Designing a minibinder for a phage gp6-like head-tail connector protein

How can a small protein cover a surface where oily and aromatic side chains lie among charged ones? It has to shield the nonpolar groups from water while leaving each charge either solvated or paired. That is the problem posed by this largely helical site on the phage gp6-like head-tail connector protein from Parvularcula. All structures and binding effects here are model predictions, and experiments might show something different.

The target sequence, possibly one domain of the protein: MYTLLTPPASEPLSLSDVKTALRIDHDDDDTALAGMIATARTFLERRLDHAFLDQSWQARVEGAPDGPVPLRPGAVTAVTSVTITDEDGATTALSSDDWRLCGSKPESIQFLTPLPSSTSHIDVVYSSGAADTDDIPADLLRALYLLTAHYYEERELFRERRYVPVPLGVEALIEAYKEVRL

The starting binder, 65 residues long: SKKSSDELFDLFMKFAEVYAQYEYDPELQYEKIKEISPDLSKEEIKKLLELFAKIQDNIFDKVFR

Backbone model:
């Protein structure tokens, strides 16, 4: 189970750069467009298992794993703490000598010391994502731009259907996706 | 009382963000959607969450394949 502790401080795409690329010369959609950027970023982070900008998480793992444990999203940049809770509720903090980050991003943690069989769960607090947008791969930024642009086009198509109640909104979104790529 | 098309779309974008941000915690997804739209029933929120699961699978395949 993964819990967001600290969200990223900013979005990887600036509103002004998106407006320039889409040739938007007005401010009427600024709030909606900022929302679309946030939605696209969150979707891609989950779908790609990749954090764009620095953020912190807790992973909770039940029991005592034998192999590497995924830390989502990756690439993990730091581990703040690793805490073992036993069956009696007693906690033990592991030192950095007892684990290592692994995987190509990295995106997993391997324990270097066998975990007690009495382990109930493990909590790992970690940070993932780049410190600066300049460190984000250009392909990922392009993917984020394309999805944001797609949402903006869908909004215009949806506007052309002036009456869409919430249940009918489901059908309208599916149809727009088929036509324009959601 | 009745939302414009823009307002409804923008509301759905907020729901989509909540769905993705709290993907690992369905109870929190429900709580956050209920906070945004207190007038939605439990059954309506359930249908919205099922919709976003379906949409996310389709979006990736259509936009990036």

Each mutant is made from the current lead, initially the starting binder, and compared with it. Swaps are always in the binder.

What does F9I+A20G+V63L do? In helix 1, F9 lies against the target's E154, R155 and F158, while A20 touches target T42 and makes a backbone hydrogen bond to R46. In helix 3, V63 meets target H150.

Prediction: The mutant ranks far worse, and no reliable bound arrangement emerges. Losing an aromatic ring or loosening the helix with glycine could be responsible, but the swaps cannot be separated.

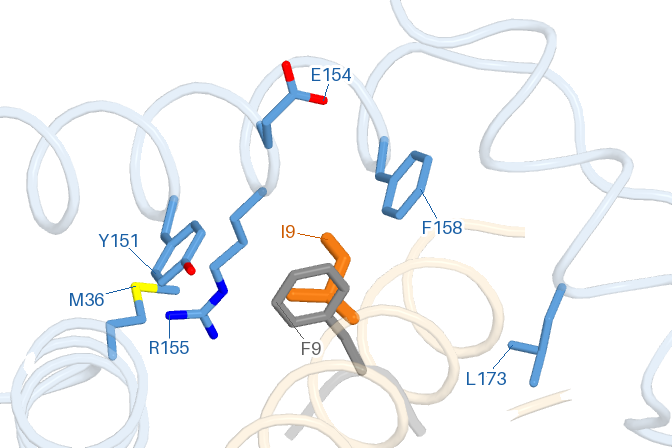
F9I near target Y151, E154, R155 and F158, with the old side chain gray, the new one orange and target residues blue. Here and below, any dashes link polar atoms that lie close in one sampled model; a bond that most other predictions lack is treated as absent in the text.

What about Q21W alone? Q21, at the end of helix 1, touches the target's L4.

Prediction: It ranks far worse. The binder's placement becomes uncertain, so there are no new contacts to inspect. Tryptophan may simply be too bulky for this spot.

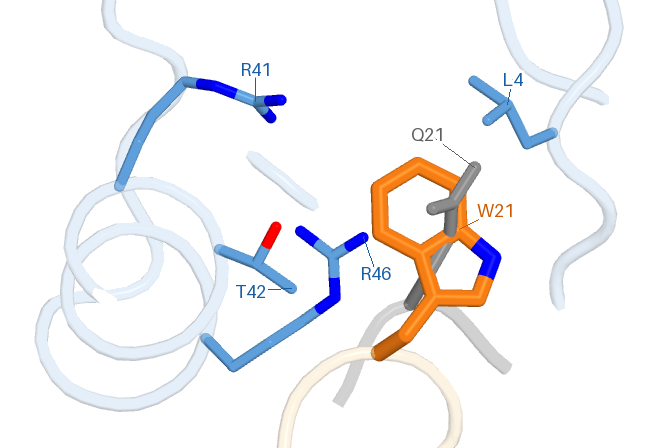
Q21W beside target L4, R41, T42 and R46.

How does F12Y+V63Q+F64L fare? F12 in helix 1 has no consistent partner. In helix 3, V63 touches target H150, and F64 rests against target L44 and A143.

Prediction: This mutant also ranks far worse, with no dependable model of the complex. Making one helix 3 side chain polar and shrinking its neighbor plausibly erodes a nonpolar patch, though F12Y may contribute.

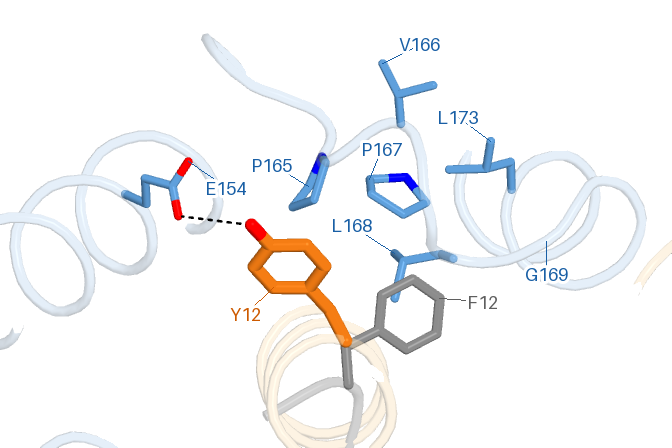
F12Y with target E154, P165 through G169, and L173.

What follows from M13S+Y24D? M13 in helix 1 sits among target M36, T39 and Y151, with a backbone hydrogen bond to T39. Y24, in the following loop, touches target Y2, R46, W57 and R72.

Prediction: The pair ranks far worse, and the binder cannot be placed with confidence. Both swaps replace large side chains with short polar ones, probably giving up buried surface.

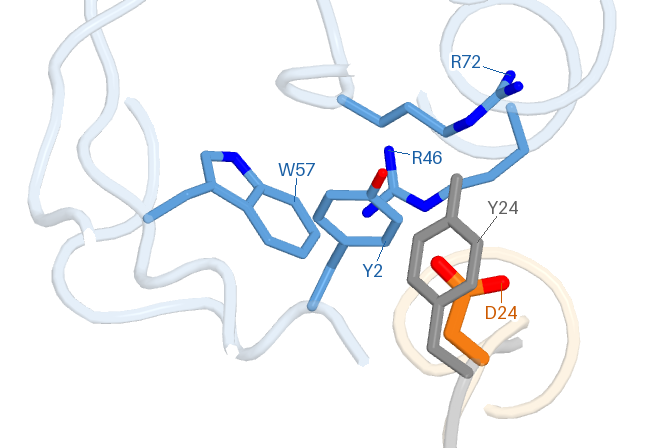
Y24D, laid onto the earlier design's pose, with target Y2, R46, W57 and R72.

What happens with E17Y? E17, in helix 1, lies against the target's A38 and T39.

Prediction: It ranks better and becomes the current lead. Tyrosine keeps those neighbors and reaches target T42, while the binder shifts and its Q21 leaves target L4. A broad ring probably covers these small, uncharged side chains better than a carboxylate, which is costly to remove from water.

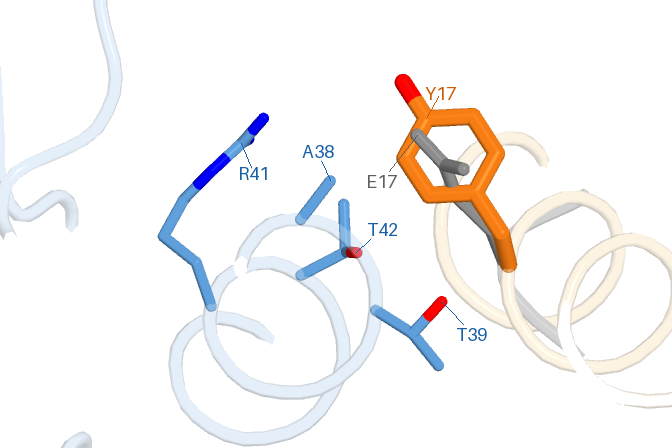
E17Y against target A38, T39, R41 and T42.

Does Q56M change anything? In the current lead, Q56 of helix 3 touches target F43 and hydrogen bonds to target Y151.

Prediction: The mutant ranks about the same and is not kept. Methionine holds the F43 contact but loses the hydrogen bond, and binder F64 gains contact with target L44. Nonpolar packing may offset the lost polar interaction.

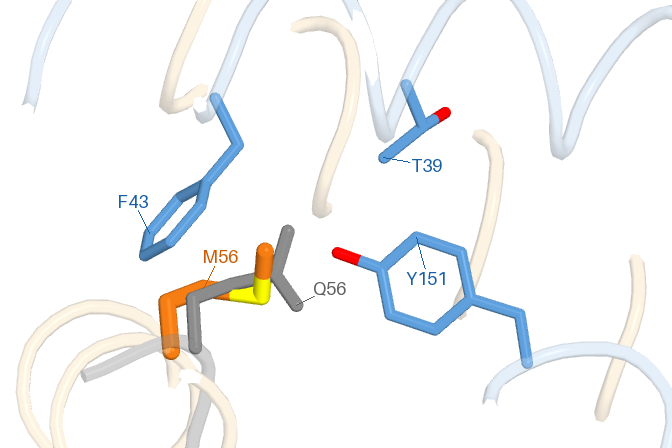
Q56M near target T39, F43 and Y151.

Where does F12Y+F60Q land? F12 still lacks a regular partner, while F60 in helix 3 lies against target F43, L44 and R47.

Prediction: It ranks worse. Neither new residue holds a contact, and the binder moves, bringing its V63 to target L147. Removing the F60 ring from a largely nonpolar patch is the likelier cause, though it is not isolated.

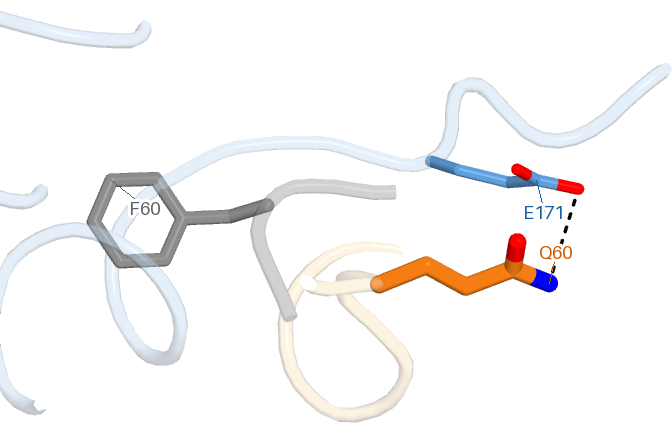
F60Q, with the old binder laid onto the new pose and target E171 drawn.

What is the effect of Y24Q+L40F+L48A? Y24 now touches target Y2 and W57. L40, in a loop, and L48, in helix 3, have no persistent contacts.

Prediction: The combination ranks worse. In a shifted pose, Q24 keeps Y2 but loses W57, F40 reaches target G169, and A48 grazes target V170 and L173. Binder Q21 regains target L4. These additions may not repay the lost aromatic packing at position 24.

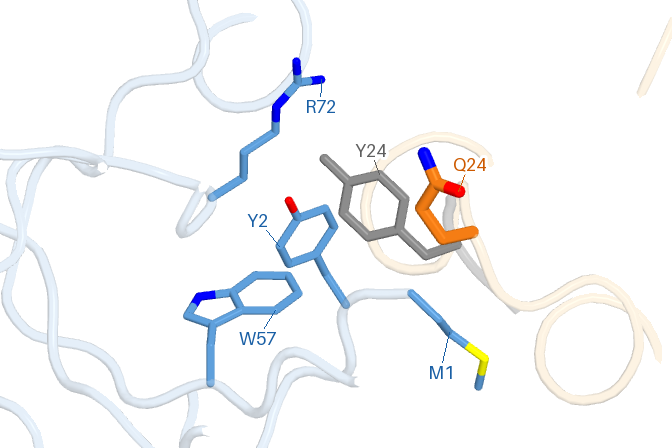
Y24Q beside target M1, Y2, W57 and R72.

How about A20S+K47E+N58S? A20 touches target T42, while K47 and N58 in helix 3 make no lasting contact.

Prediction: This mutant ranks better, and all three swaps join E17Y in the current lead. S20 keeps T42 and makes a backbone hydrogen bond to target R46, as alanine did at the start. E47 and S58 stay unengaged. The binder shifts, its V63 gaining target L147 and its F64 gaining target L44. Better overall seating may explain the result, with no single swap earning the credit.

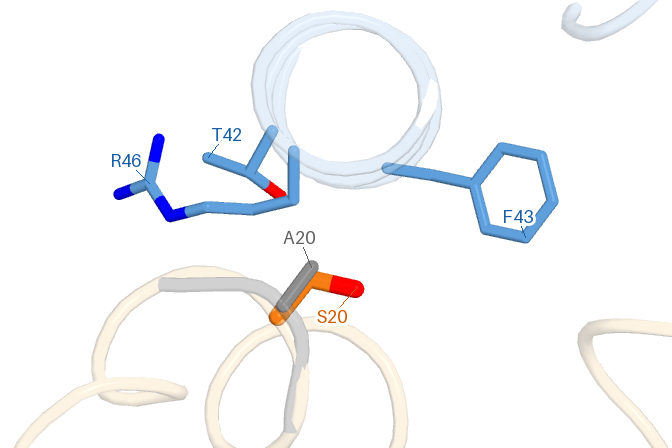
A20S with target T42, F43 and R46.

What comes of F15Y+K62R? F15 in helix 1 only brushes target Y177, and K62 in helix 3 has no settled partner.

Prediction: The ranking is essentially unchanged, so the current lead stays. Y15 loses its faint contact, R62 just reaches target H150, and binder I59 meets target Y151. Such conservative swaps at the fringe probably alter little.

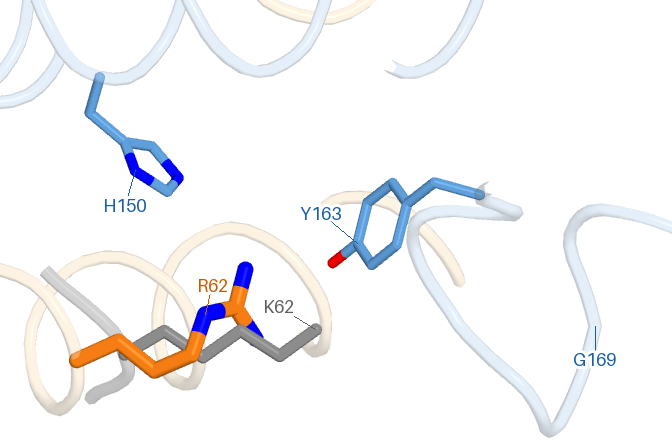
K62R near target H150, Y163 and G169.

How does D10A+I55V+F64L compare? D10 in helix 1 forms a salt bridge with target R155. In helix 3, I55 has no regular contact and F64 touches target L44 and A143.

Prediction: It ranks worse. A10 loses the bridge, V55 remains unengaged, and L64 retains only A143. Binder D6 also lets go of R155 while gaining packing against target R159, and binder M13 loses its hydrogen bond to target T39. Both lost charge pairing and the smaller side chain at 64 are plausible causes.

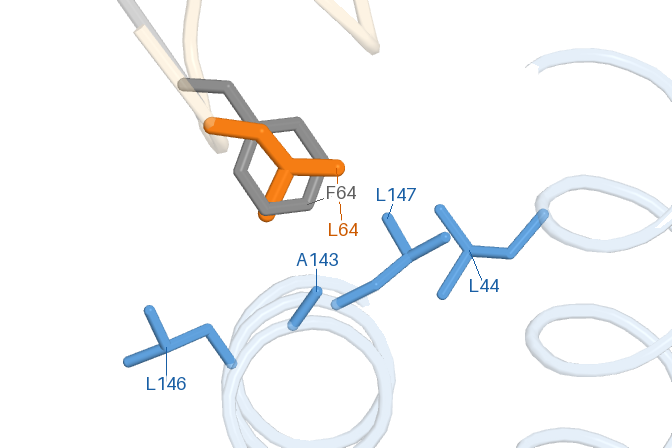
F64L among target L44, A143, L146 and L147.

What does F9Y+L51N bring? F9 lies against target E154, R155 and F158, and L51 in helix 3 touches target L173.

Prediction: The pair ranks better, and both swaps enter the current lead. Y9 keeps the old contacts, adds target M36 and Y151, and hydrogen bonds to E154 and the backbone of Y151. N51 makes no consistent contact, and binder F12 also leaves L173. The gain likely comes from a hydroxyl that finds polar partners while its ring stays packed, although the swaps arrive together.

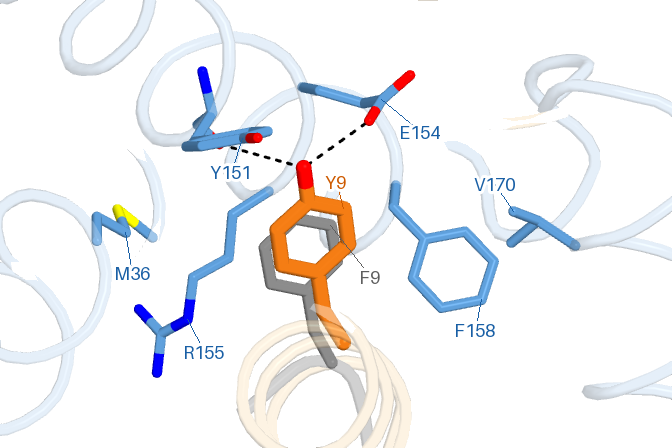
F9Y with target M36, Y151, E154, R155 and F158.

And Q21T+L40F+F64W? Q21 now touches target T42 and makes a backbone hydrogen bond to R46. L40 meets target Y177, and F64 sits among target L44, A143 and L146.

Prediction: This one ranks worse. T21 keeps only the hydrogen bond, F40 disengages, and W64 retains only L44. As the binder moves, its E23 replaces its D57 in a salt bridge with target R47, and its V63 loses target L146 and H150. Tryptophan may be too large to seat the end of helix 3, but the other swaps shed contacts too.

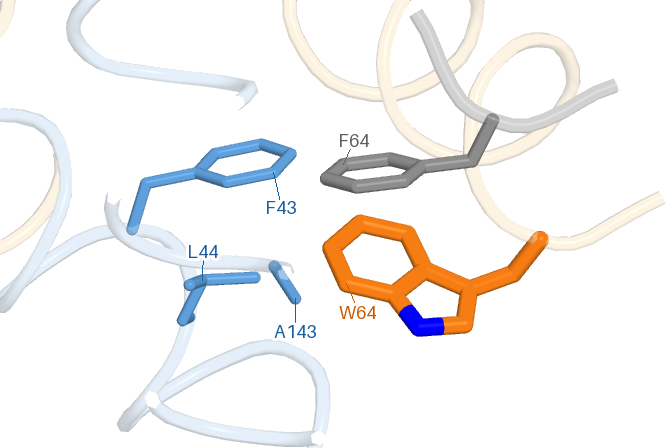
F64W, with the old binder laid onto the new pose, near target F43, L44 and A143.

What happens with S5G+Y9F? S5, early in helix 1, touches target F158. Y9 contacts target M36, Y151, E154, R155 and F158, hydrogen bonding to Y151 and E154.

Prediction: The mutant ranks worse. F9 loses the hydrogen bonds and M36, and G5 scarcely reaches F158. This supports a role for the tyrosine hydroxyl, though glycine could also fray the helix.

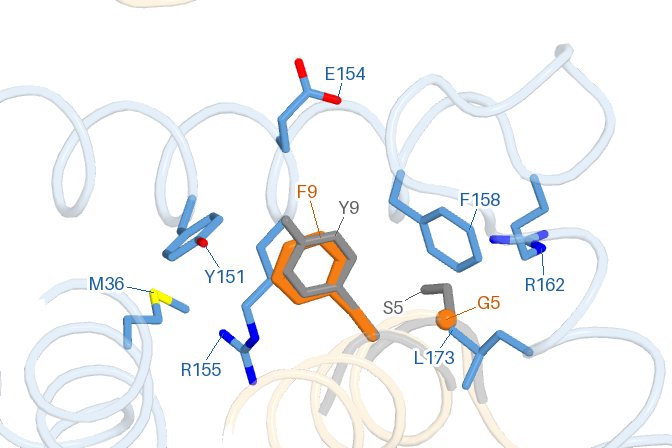
Y9F and S5G with target M36, Y151, E154, R155 and F158.

How does S1I+M13I+F64W do? S1, at the binder's tip, has no fixed partner. M13 touches target M36, T39 and Y151, and F64 touches target L44, A143 and L146.

Prediction: It ranks worse. I1 stays free and I13 preserves methionine's contacts, including the backbone hydrogen bond to T39, but the pose shifts and W64 holds only A143. A poor fit for tryptophan is again plausible, as is a cost from placing branched isoleucine in a helix.

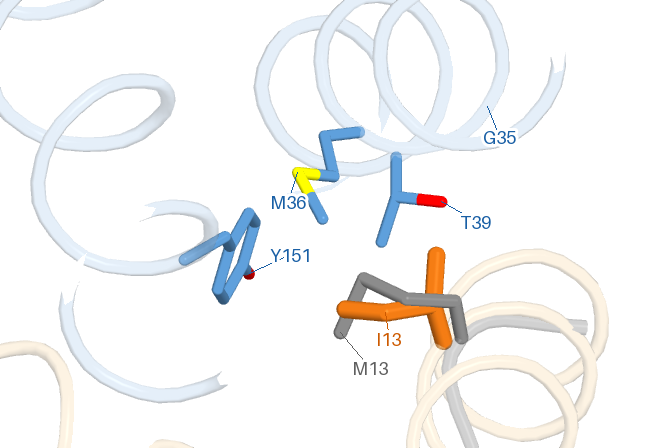
M13I beside target G35, M36, T39 and Y151.

What about D6E+Q56M? D6 in helix 1 lies against target R155 and forms salt bridges with it and R159. Q56 touches target F43.

Prediction: Together they rank worse. Both residues keep their partners, but in a shifted pose E6 approaches the like charge of target D29. Binder S20 gains target F43, and binder F64 gains target L147. Since Q56M alone makes little difference in an earlier lead, suspicion falls on D6E.

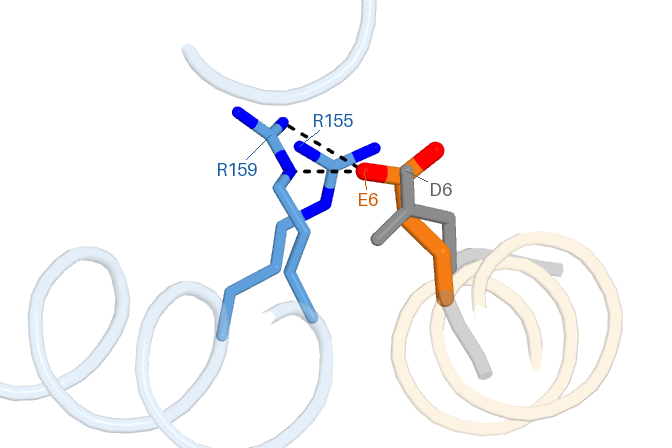
D6E with target R155 and R159.

Where does D6E+D57E rank? D6 pairs with target R155 and R159, and D57 in helix 3 pairs with target R47.

Prediction: It ranks worse than the current lead. The salt bridges all survive, the binder shifts, and its S20 gains target F43. The contacts do not explain the drop, and the approach to target D29 does not recur. Longer, more flexible acids may cost more to hold in place.

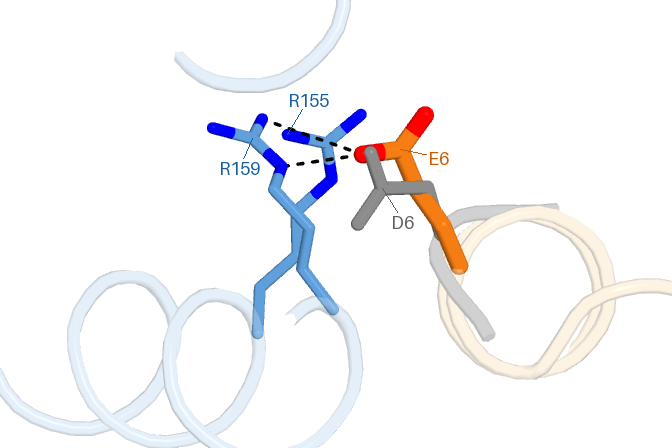
D6E beside the target's R155 and R159.

The best design overall carries F9Y+E17Y+A20S+K47E+L51N+N58S. It ranks far better than the starting binder, and its interface is predicted with confidence.

Its sequence: SKKSSDELYDLFMKFAYVYSQYEYDPELQYEKIKEISPDLSKEEIKELLENFAKIQDSIFDKVFR

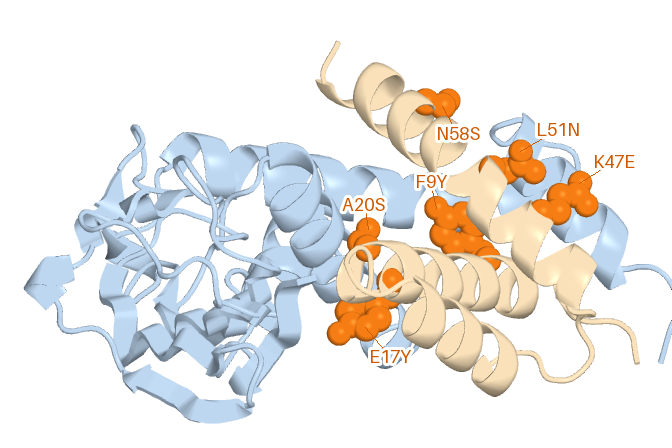
The whole final complex, target pale blue and binder pale orange, with side chains that differ from the start as orange spheres.

What, then, does this target want from a binder? The predictions favor aromatic and nonpolar contacts from two helices, flanked by short acids. On helix 1, they favor tyrosine at 17 over target A38, T39 and T42, the only gain traced to a single swap. They also favor tyrosine at 9, combining ring packing with hydrogen bonds to target Y151 and E154. Methionine at 13, serine at 20 and glutamine at 21 continue that face, and tyrosine at 24 reaches target Y2 and W57.

On helix 3, the favored design has phenylalanine at 60 against target F43 and R47, valine at 63 against target L146, L147 and H150, and phenylalanine at 64 against target L44, A143 and L146. Aspartates at 6 and 10 engage the target's R155 and R159 patch, and aspartate at 57 pairs with target R47.

The predictions argue most directly against tryptophan at 21. With less certainty, because these swaps come in combinations, they also discourage removing the rings at 9, 24 or 60, placing leucine or tryptophan at 64, putting glycine in helix 1, dropping the charge at 10, and lengthening the acid at 6.